A binder for this site on an AlpA family transcriptional regulator from Burkholderiaceae faces a mixed surface: exposed greasy side chains sit among small polar groups and positively charged lysines and arginine. It must cover the first without stranding the rest.

Target: MHPVISSLGTNLTDDRHLRPNAAAEYLGIGLSTLFKYAKYDPTFPKGIKLSTKCTVYSMRSLAEWVHSKRAA

Starting design, an 86-residue minibinder: SLSGFLRPARRAIARIRSRRARRFARNYLAEFEGIDEEDMIDEMANSLIRKARRRFGRRAAREVRRAMRSAAEEYGVEFEPEEPED

Here is the predicted structure of the unmutated complex.
């Protein structure tokens, strides 16, 4: 079911997509550390390229990745 | 590449008058050594401007922004600052 049905103004479409700075803040890490995970850790969520200068990360995918680090 | 941008960026921040902001910018740029993704130049540069503003105030942020624009011009890429100047 589309999440838009239960929300006005996007709140239940809670899979927000975060620019790299916001993604780093969400994970509690530095921006340079985020870039290194994105380059070197094959389990890190792939960024979505919206344009040549705009990459975003699914907030849900980031949360799942953090969770998988706890379980491992 | 982001690593290629770092050379002109280091030259540009050397002209920053504030010693604290200049040292901070130099150390921050060093964290990005070896990162090649060119589409991340704007994100790194804007992150630096934001951090400089938070730590040293609006004047320092303006100096850093000017340095990033100068570096972008030298490197041959467009730079879109997130925050307008006052």
């Amino acid at each position: 079911m589309h999440p838009v049905i239960s929300s006005l103004g996007t709140n239940l479409t809670d899979d927000r997509h975060l620019r790299p700075n916001a993604a780093a803040e969400y994970l509690g890490i530095g921006l340079s550390t985020l870039f290194k995970y994105a380059k070197y850790d094959p389990t890190f969520p792939k960024g979505i390229k919206l344009s040549t200068k705009c990459t975003v990360y699914s907030m849900r995918s980031l949360a799942e990745w953090v969770h998988s680090k706890r379980a491992a | 590449s982001l690593s290629g941008f770092l050379r002109p960026a280091r030259r540009a921040i050397a002209r920053i008058r504030s010693r604290r902001a200049r040292r901070f910018a130099r150390n921050y740029l060093a964290e990005f050594e070896g990162i090649d993704e060119e589409d991340m130049i704007d994100e790194m540069a804007n992150s630096l401007i934001r951090k400089a503003r938070r730590r040293f105030g609006r004047r320092a942020a303006r100096e850093v922004r000017r340095a990033m624009r100068s570096a972008a011009e030298e490197y041959g890429v467009e730079f879109e600052p997130e925050e307008p100047e006052d």

Every structure and every shift in binding below comes from computation, and none has been checked by experiment. Each mutant is compared with the parent, the best design so far.

Problem: Binder E31, in helix 2, hydrogen-bonds to target S32 and makes a backbone hydrogen bond with target K36. Would replacing the parent with E31->N improve predicted binding?

Solution: No, a setback. Asparagine only grazes both partners, probably because it is too short. Binder D42 also shifts its salt bridge from target K53 to R19.

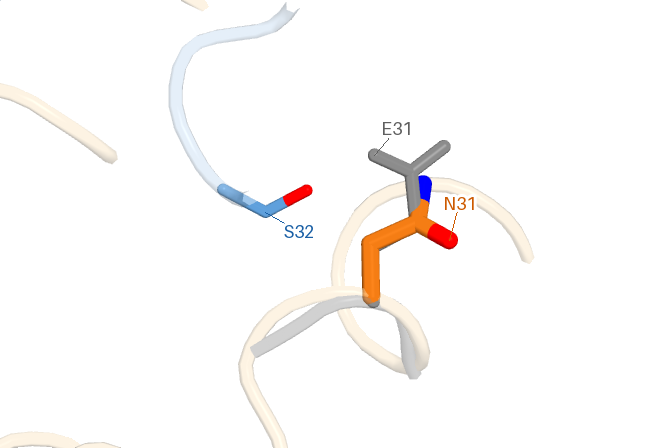
E31->N beside target S32, with the old side chain gray, the new one orange and target residues blue. Each close-up shows one of several predicted models, with close polar atoms joined by dashes; the text follows the consensus of the predictions, so the two can differ.

Problem: Binder E43, in helix 3, lies against target R19 and P20, salt-bridges R19 and hydrogen-bonds to N21. Does E43->Y weaken or strengthen the modelled association?

Solution: It weakens it greatly, leaving no reliable pose. A bulky, neutral ring presumably cannot replace a carboxylate beside arginine.

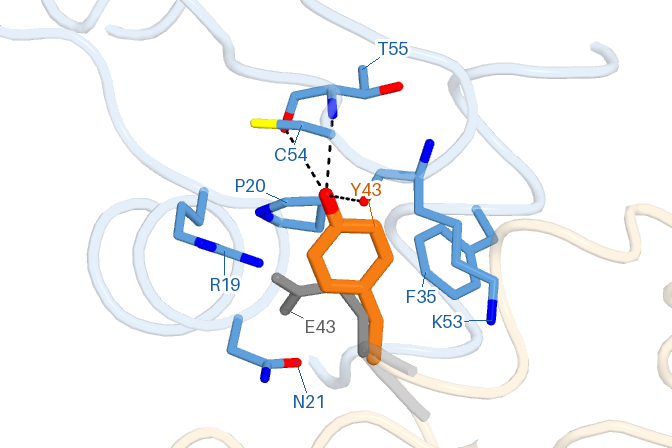
E43->Y near target R19, P20 and N21.

Problem: Binder L2 touches target F35, D36 salt-bridges target K39, E37 has no steady partner, and S47 hydrogen-bonds to target N21. Does L2->M + D36->N + E37->Q + S47->G strengthen the predicted hold?

Solution: No, it stays roughly where it was. Contacts made by positions 36 and 47 fade, as do binder G34's with K39 and M40's with P20. M2 still touches F35, while Q37 bonds to F35's backbone and leans on K39, so gains may offset losses.

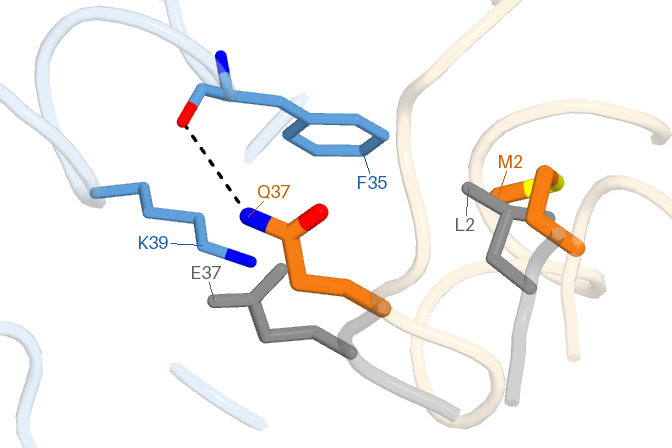
E37->Q and L2->M near target F35 and K39.

Problem: Tighter or looser predicted binding after E31->P, at the binder glutamate that bonds to target S32 and K36?

Solution: Much looser, with no dependable placement. Proline offers no hydrogen-bonding side chain and probably distorts helix 2.

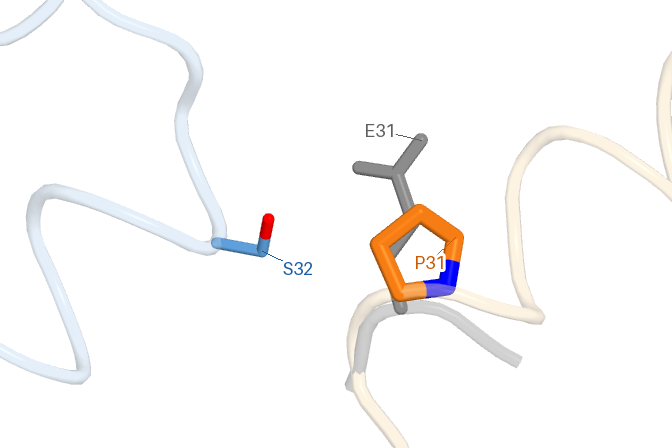
E31->P beside target S32.

Problem: Consider M40->K, where the binder's helix 3 rests on target P20, F35 and T55. Does it raise, lower or preserve computed binding?

Solution: It lowers it, and the pose becomes uncertain. Lysine likely forces a charge into a largely nonpolar contact on an already positive surface.

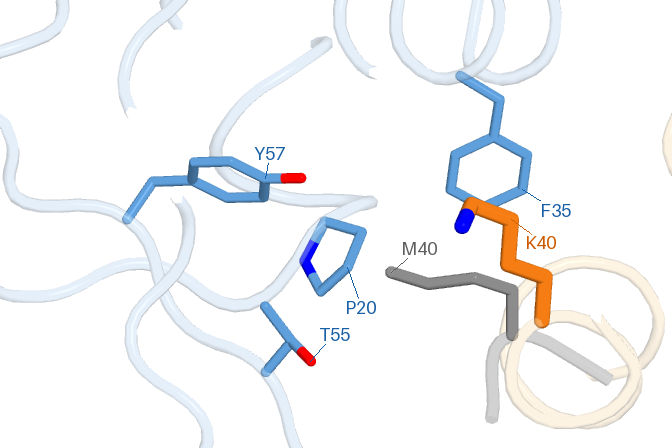
M40->K among target P20, F35, T55 and Y57.

Problem: E31->D shortens the binder acid that reaches target S32 and K36. Would it improve on the parent's predicted binding?

Solution: No, a setback. Aspartate scarcely reaches either, and binder L2 and M40 lose touch with target F35 and P20, respectively. Charge alone seems insufficient without glutamate's length.

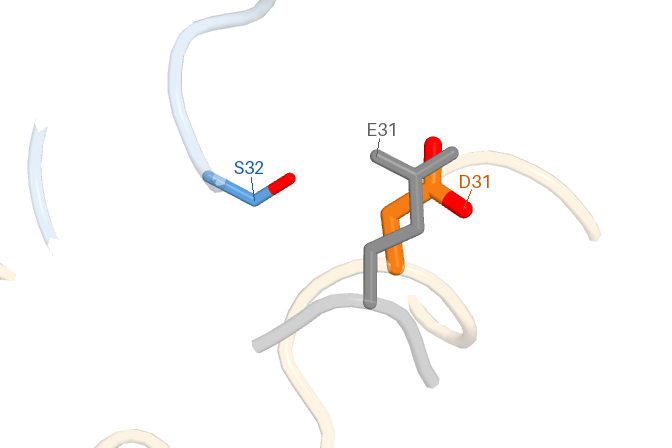
E31->D beside target S32.

Problem: Does E43->D, shortening the binder acid that meets target R19, P20 and N21, weaken or strengthen the modelled association?

Solution: It does neither. The N21 hydrogen bonds disappear, but the R19 salt bridge and P20 contact survive, suggesting that these matter more.

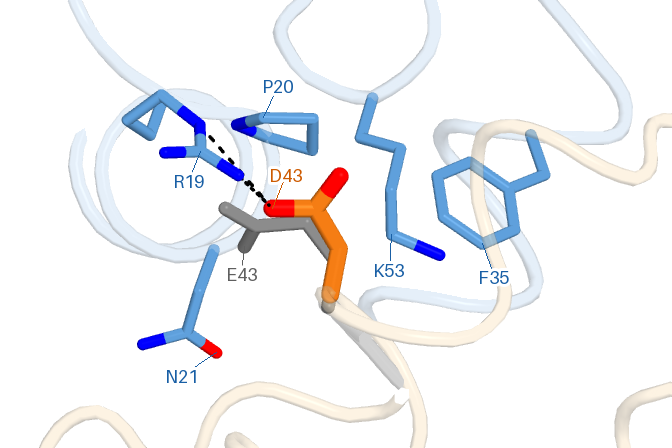
E43->D near target R19, P20 and N21.

Problem: Binder F32, in helix 2, nestles against target L31, S32 and F35. Does F32->Y strengthen the predicted hold?

Solution: No, binding gets far weaker and no trustworthy pose emerges. The added hydroxyl may lack room or a polar partner in this greasy patch.

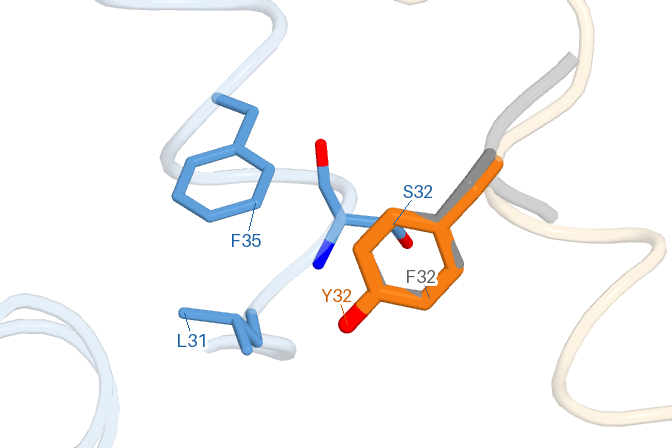
F32->Y against target L31, S32 and F35.

Problem: In the binder's loops, D36 salt-bridges target K39, E37 has no steady contact, and F79 and E82 brush target K53 and R19, respectively. Tighter or looser predicted binding after D36->E + E37->N + F79->W + E82->K?

Solution: Far looser, with the binder's position unresolved. Lysine near R19 could be repelled, but no single swap can be blamed.

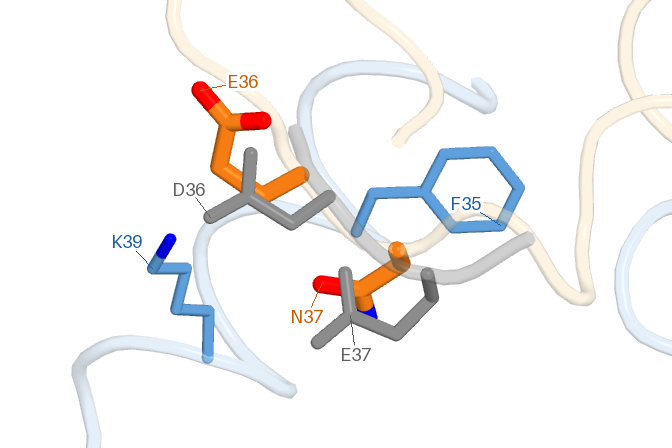
D36->E and E37->N near target F35 and K39.

Problem: Consider P8->A + G34->F + E37->R + A61->G. Of these binder residues, only loop residue G34 has a steady contact, a backbone hydrogen bond with target K39. Is computed binding raised, lowered or preserved?

Solution: Raised, and this mutant becomes the parent. F34 keeps that bond and spreads over target S32, F35 and K36, while R37 skims T55 and Y57. A8 and G61 make no steady contact. Binder L2 and I35 slip off F35, and M40 off P20. The new ring plausibly helps by burying surface, though its effect is not isolated.

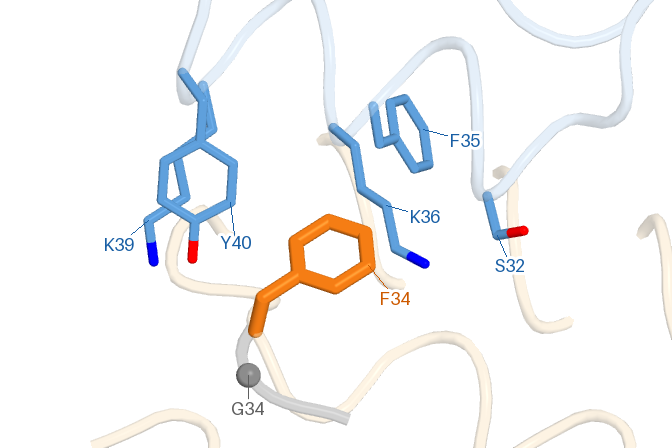
G34->F near target S32, F35, K36, K39 and Y40.

Problem: Binder L6, in helix 1, has no lasting target contact. Would adopting L6->F improve predicted binding?

Solution: Yes, an improvement, and the swap is carried forward. F6 has no lasting target contact either, so the interface does not explain the gain.

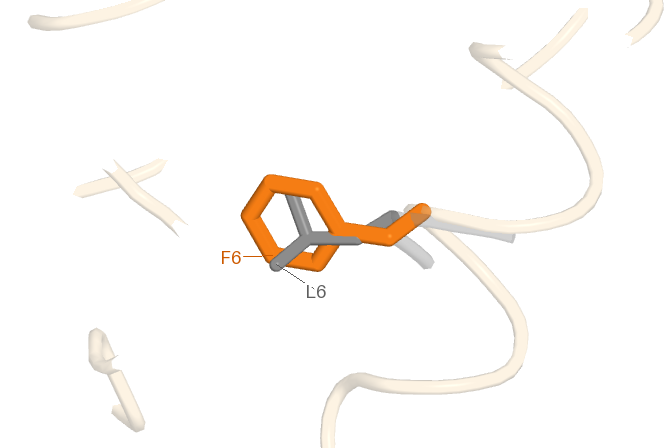
L6->F, with no target residue close enough to draw.

Problem: Binder M44, in helix 3, only brushes target L31. Does M44->Q weaken or strengthen the modelled association?

Solution: It weakens it sharply, with no credible pose. So light a contact hardly explains this; perhaps methionine supports the binder's own hydrophobic packing.

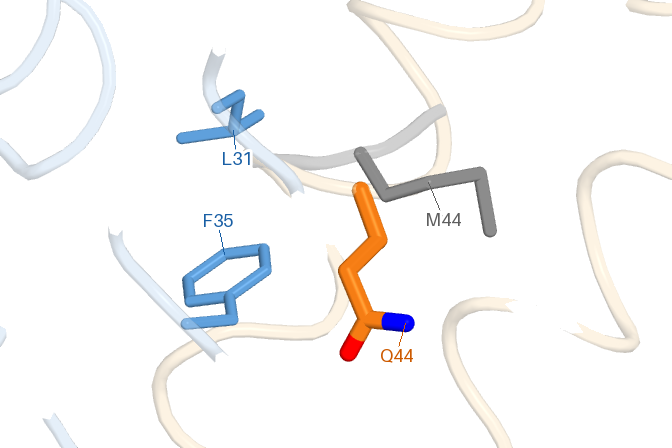
M44->Q near target L31 and F35.

Problem: In the current parent's model, binder loop residue I35 lies against target F35. Does I35->T strengthen the predicted hold?

Solution: Yes, it strengthens binding, giving a new parent. T35 only skims target F35 and K39, and binder D36 loses its K39 salt bridge. However, binder F34 gains target Y40, while R37 settles on F35 and hydrogen-bonds to Y57. The smaller, more polar residue may let its neighbours seat better.

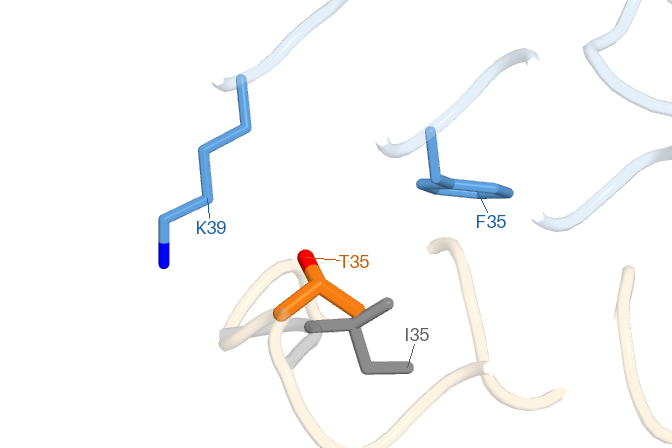
I35->T near target F35 and K39.

Problem: Binder E31 bonds to target S32, D39 touches target K53 and bonds to T55, E43 engages target R19, P20 and N21, and S47 now just grazes target N21 and L31. Tighter or looser predicted binding after E31->A + D39->P + E43->D + S47->D?

Solution: Much looser, without a settled pose. E43->D alone was tolerated in an earlier parent, so suspicion falls on the other swaps, which remove hydrogen-bonding groups, put proline in helix 3 and bring charge near L31.

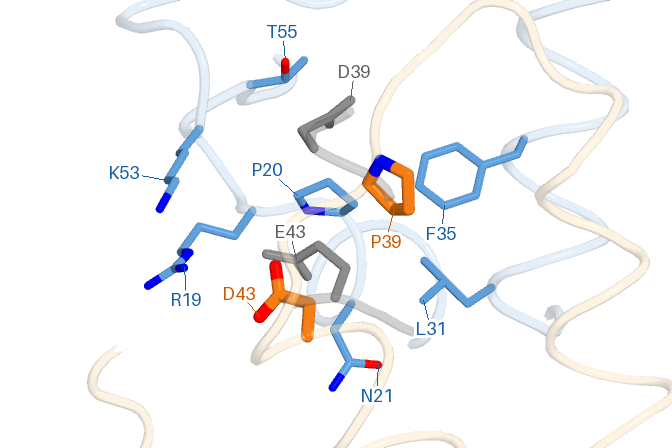
E43->D and D39->P near target R19, P20, N21, K53 and T55.

Problem: Consider D42->F, at a helix 3 binder acid salt-bridged to target K53. Does it raise, lower or preserve computed binding?

Solution: It lowers it. The ring rests on K53 but cannot pair with its charge, a likely cost. Binder R37 also trades target F35 and Y57 for a hydrogen bond to T55.

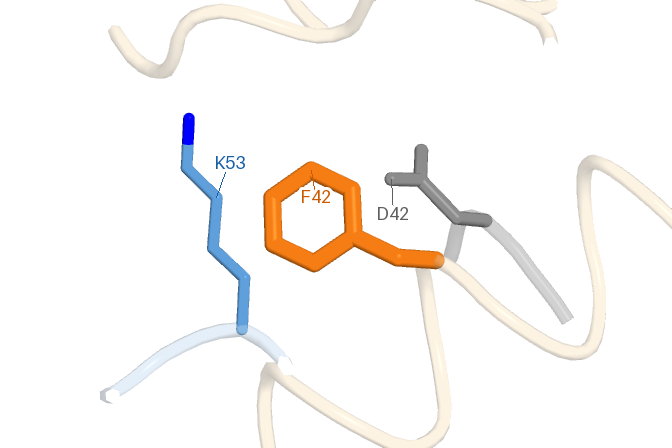
D42->F beside target K53.

Problem: Binder E31 hydrogen-bonds to target S32. Would replacing the parent with E31->F improve predicted binding?

Solution: No, a severe setback, with no convincing placement. The ring cannot make that hydrogen bond and may crowd the serine.

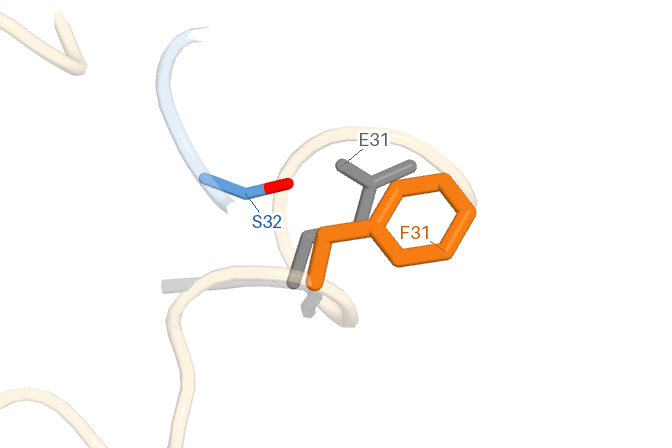
E31->F beside target S32.

Problem: Binder Y28 lightly touches target L31, E38 target T52, and S47 target N21 and L31, while E43 grips target R19, P20 and N21. Does Y28->F + E38->Q + E43->I + S47->D weaken or strengthen the modelled association?

Solution: It weakens it drastically, and the pose is unreliable. Losing the acid facing R19 is a plausible cause, though the other swaps may contribute.

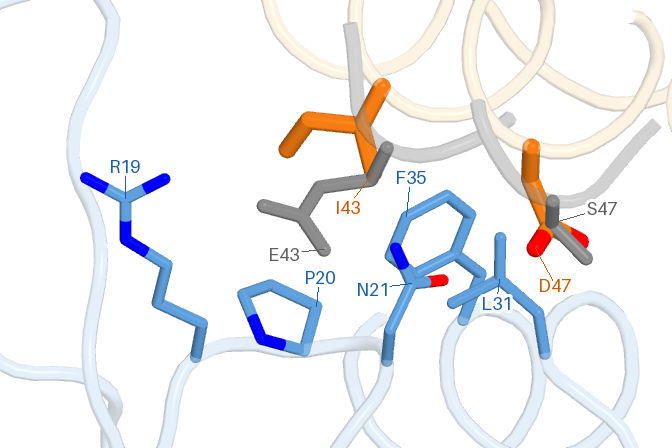
E43->I and S47->D near target R19, P20, N21 and L31.

The best design overall is the I35->T mutant, which differs from the start by L6->F + P8->A + G34->F + I35->T + E37->R + A61->G. Its predicted binding is far better, and its interface is modelled with confidence.

Final design: SLSGFFRAARRAIARIRSRRARRFARNYLAEFEFTDREDMIDEMANSLIRKARRRFGRRAGREVRRAMRSAAEEYGVEFEPEEPED

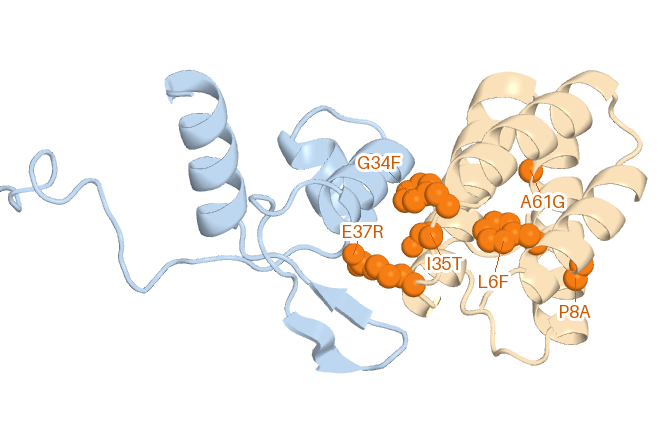
The final complex, with the target pale blue, the binder pale orange and side chains that differ from the start as orange spheres.

The predictions favor nonpolar cover around target F35: binder F32, which also meets L31 and S32, methionine at 40, and F34, which extends over K36, K39 and Y40. They also favor threonine over isoleucine at binder 35, which lets R37 reach target F35 and Y57 in the model, although neither F34 nor R37 was tested alone.

Around that centre they favor acids: full-length glutamate at binder 31 for target S32, aspartate at 42 for K53, and glutamate or aspartate at 43 for R19. Binder D39 and E78 add hydrogen bonds to target T55 and K53, respectively. Phenylalanine at binder 6 and methionine at 44 are preferred despite little or no target contact.

The changes to avoid, by these predictions, are shortening E31 or making it proline, replacing the binder's acids at 31, 42 or 43 with aromatic rings, and adding polarity or charge at binder 32, 40 or 44.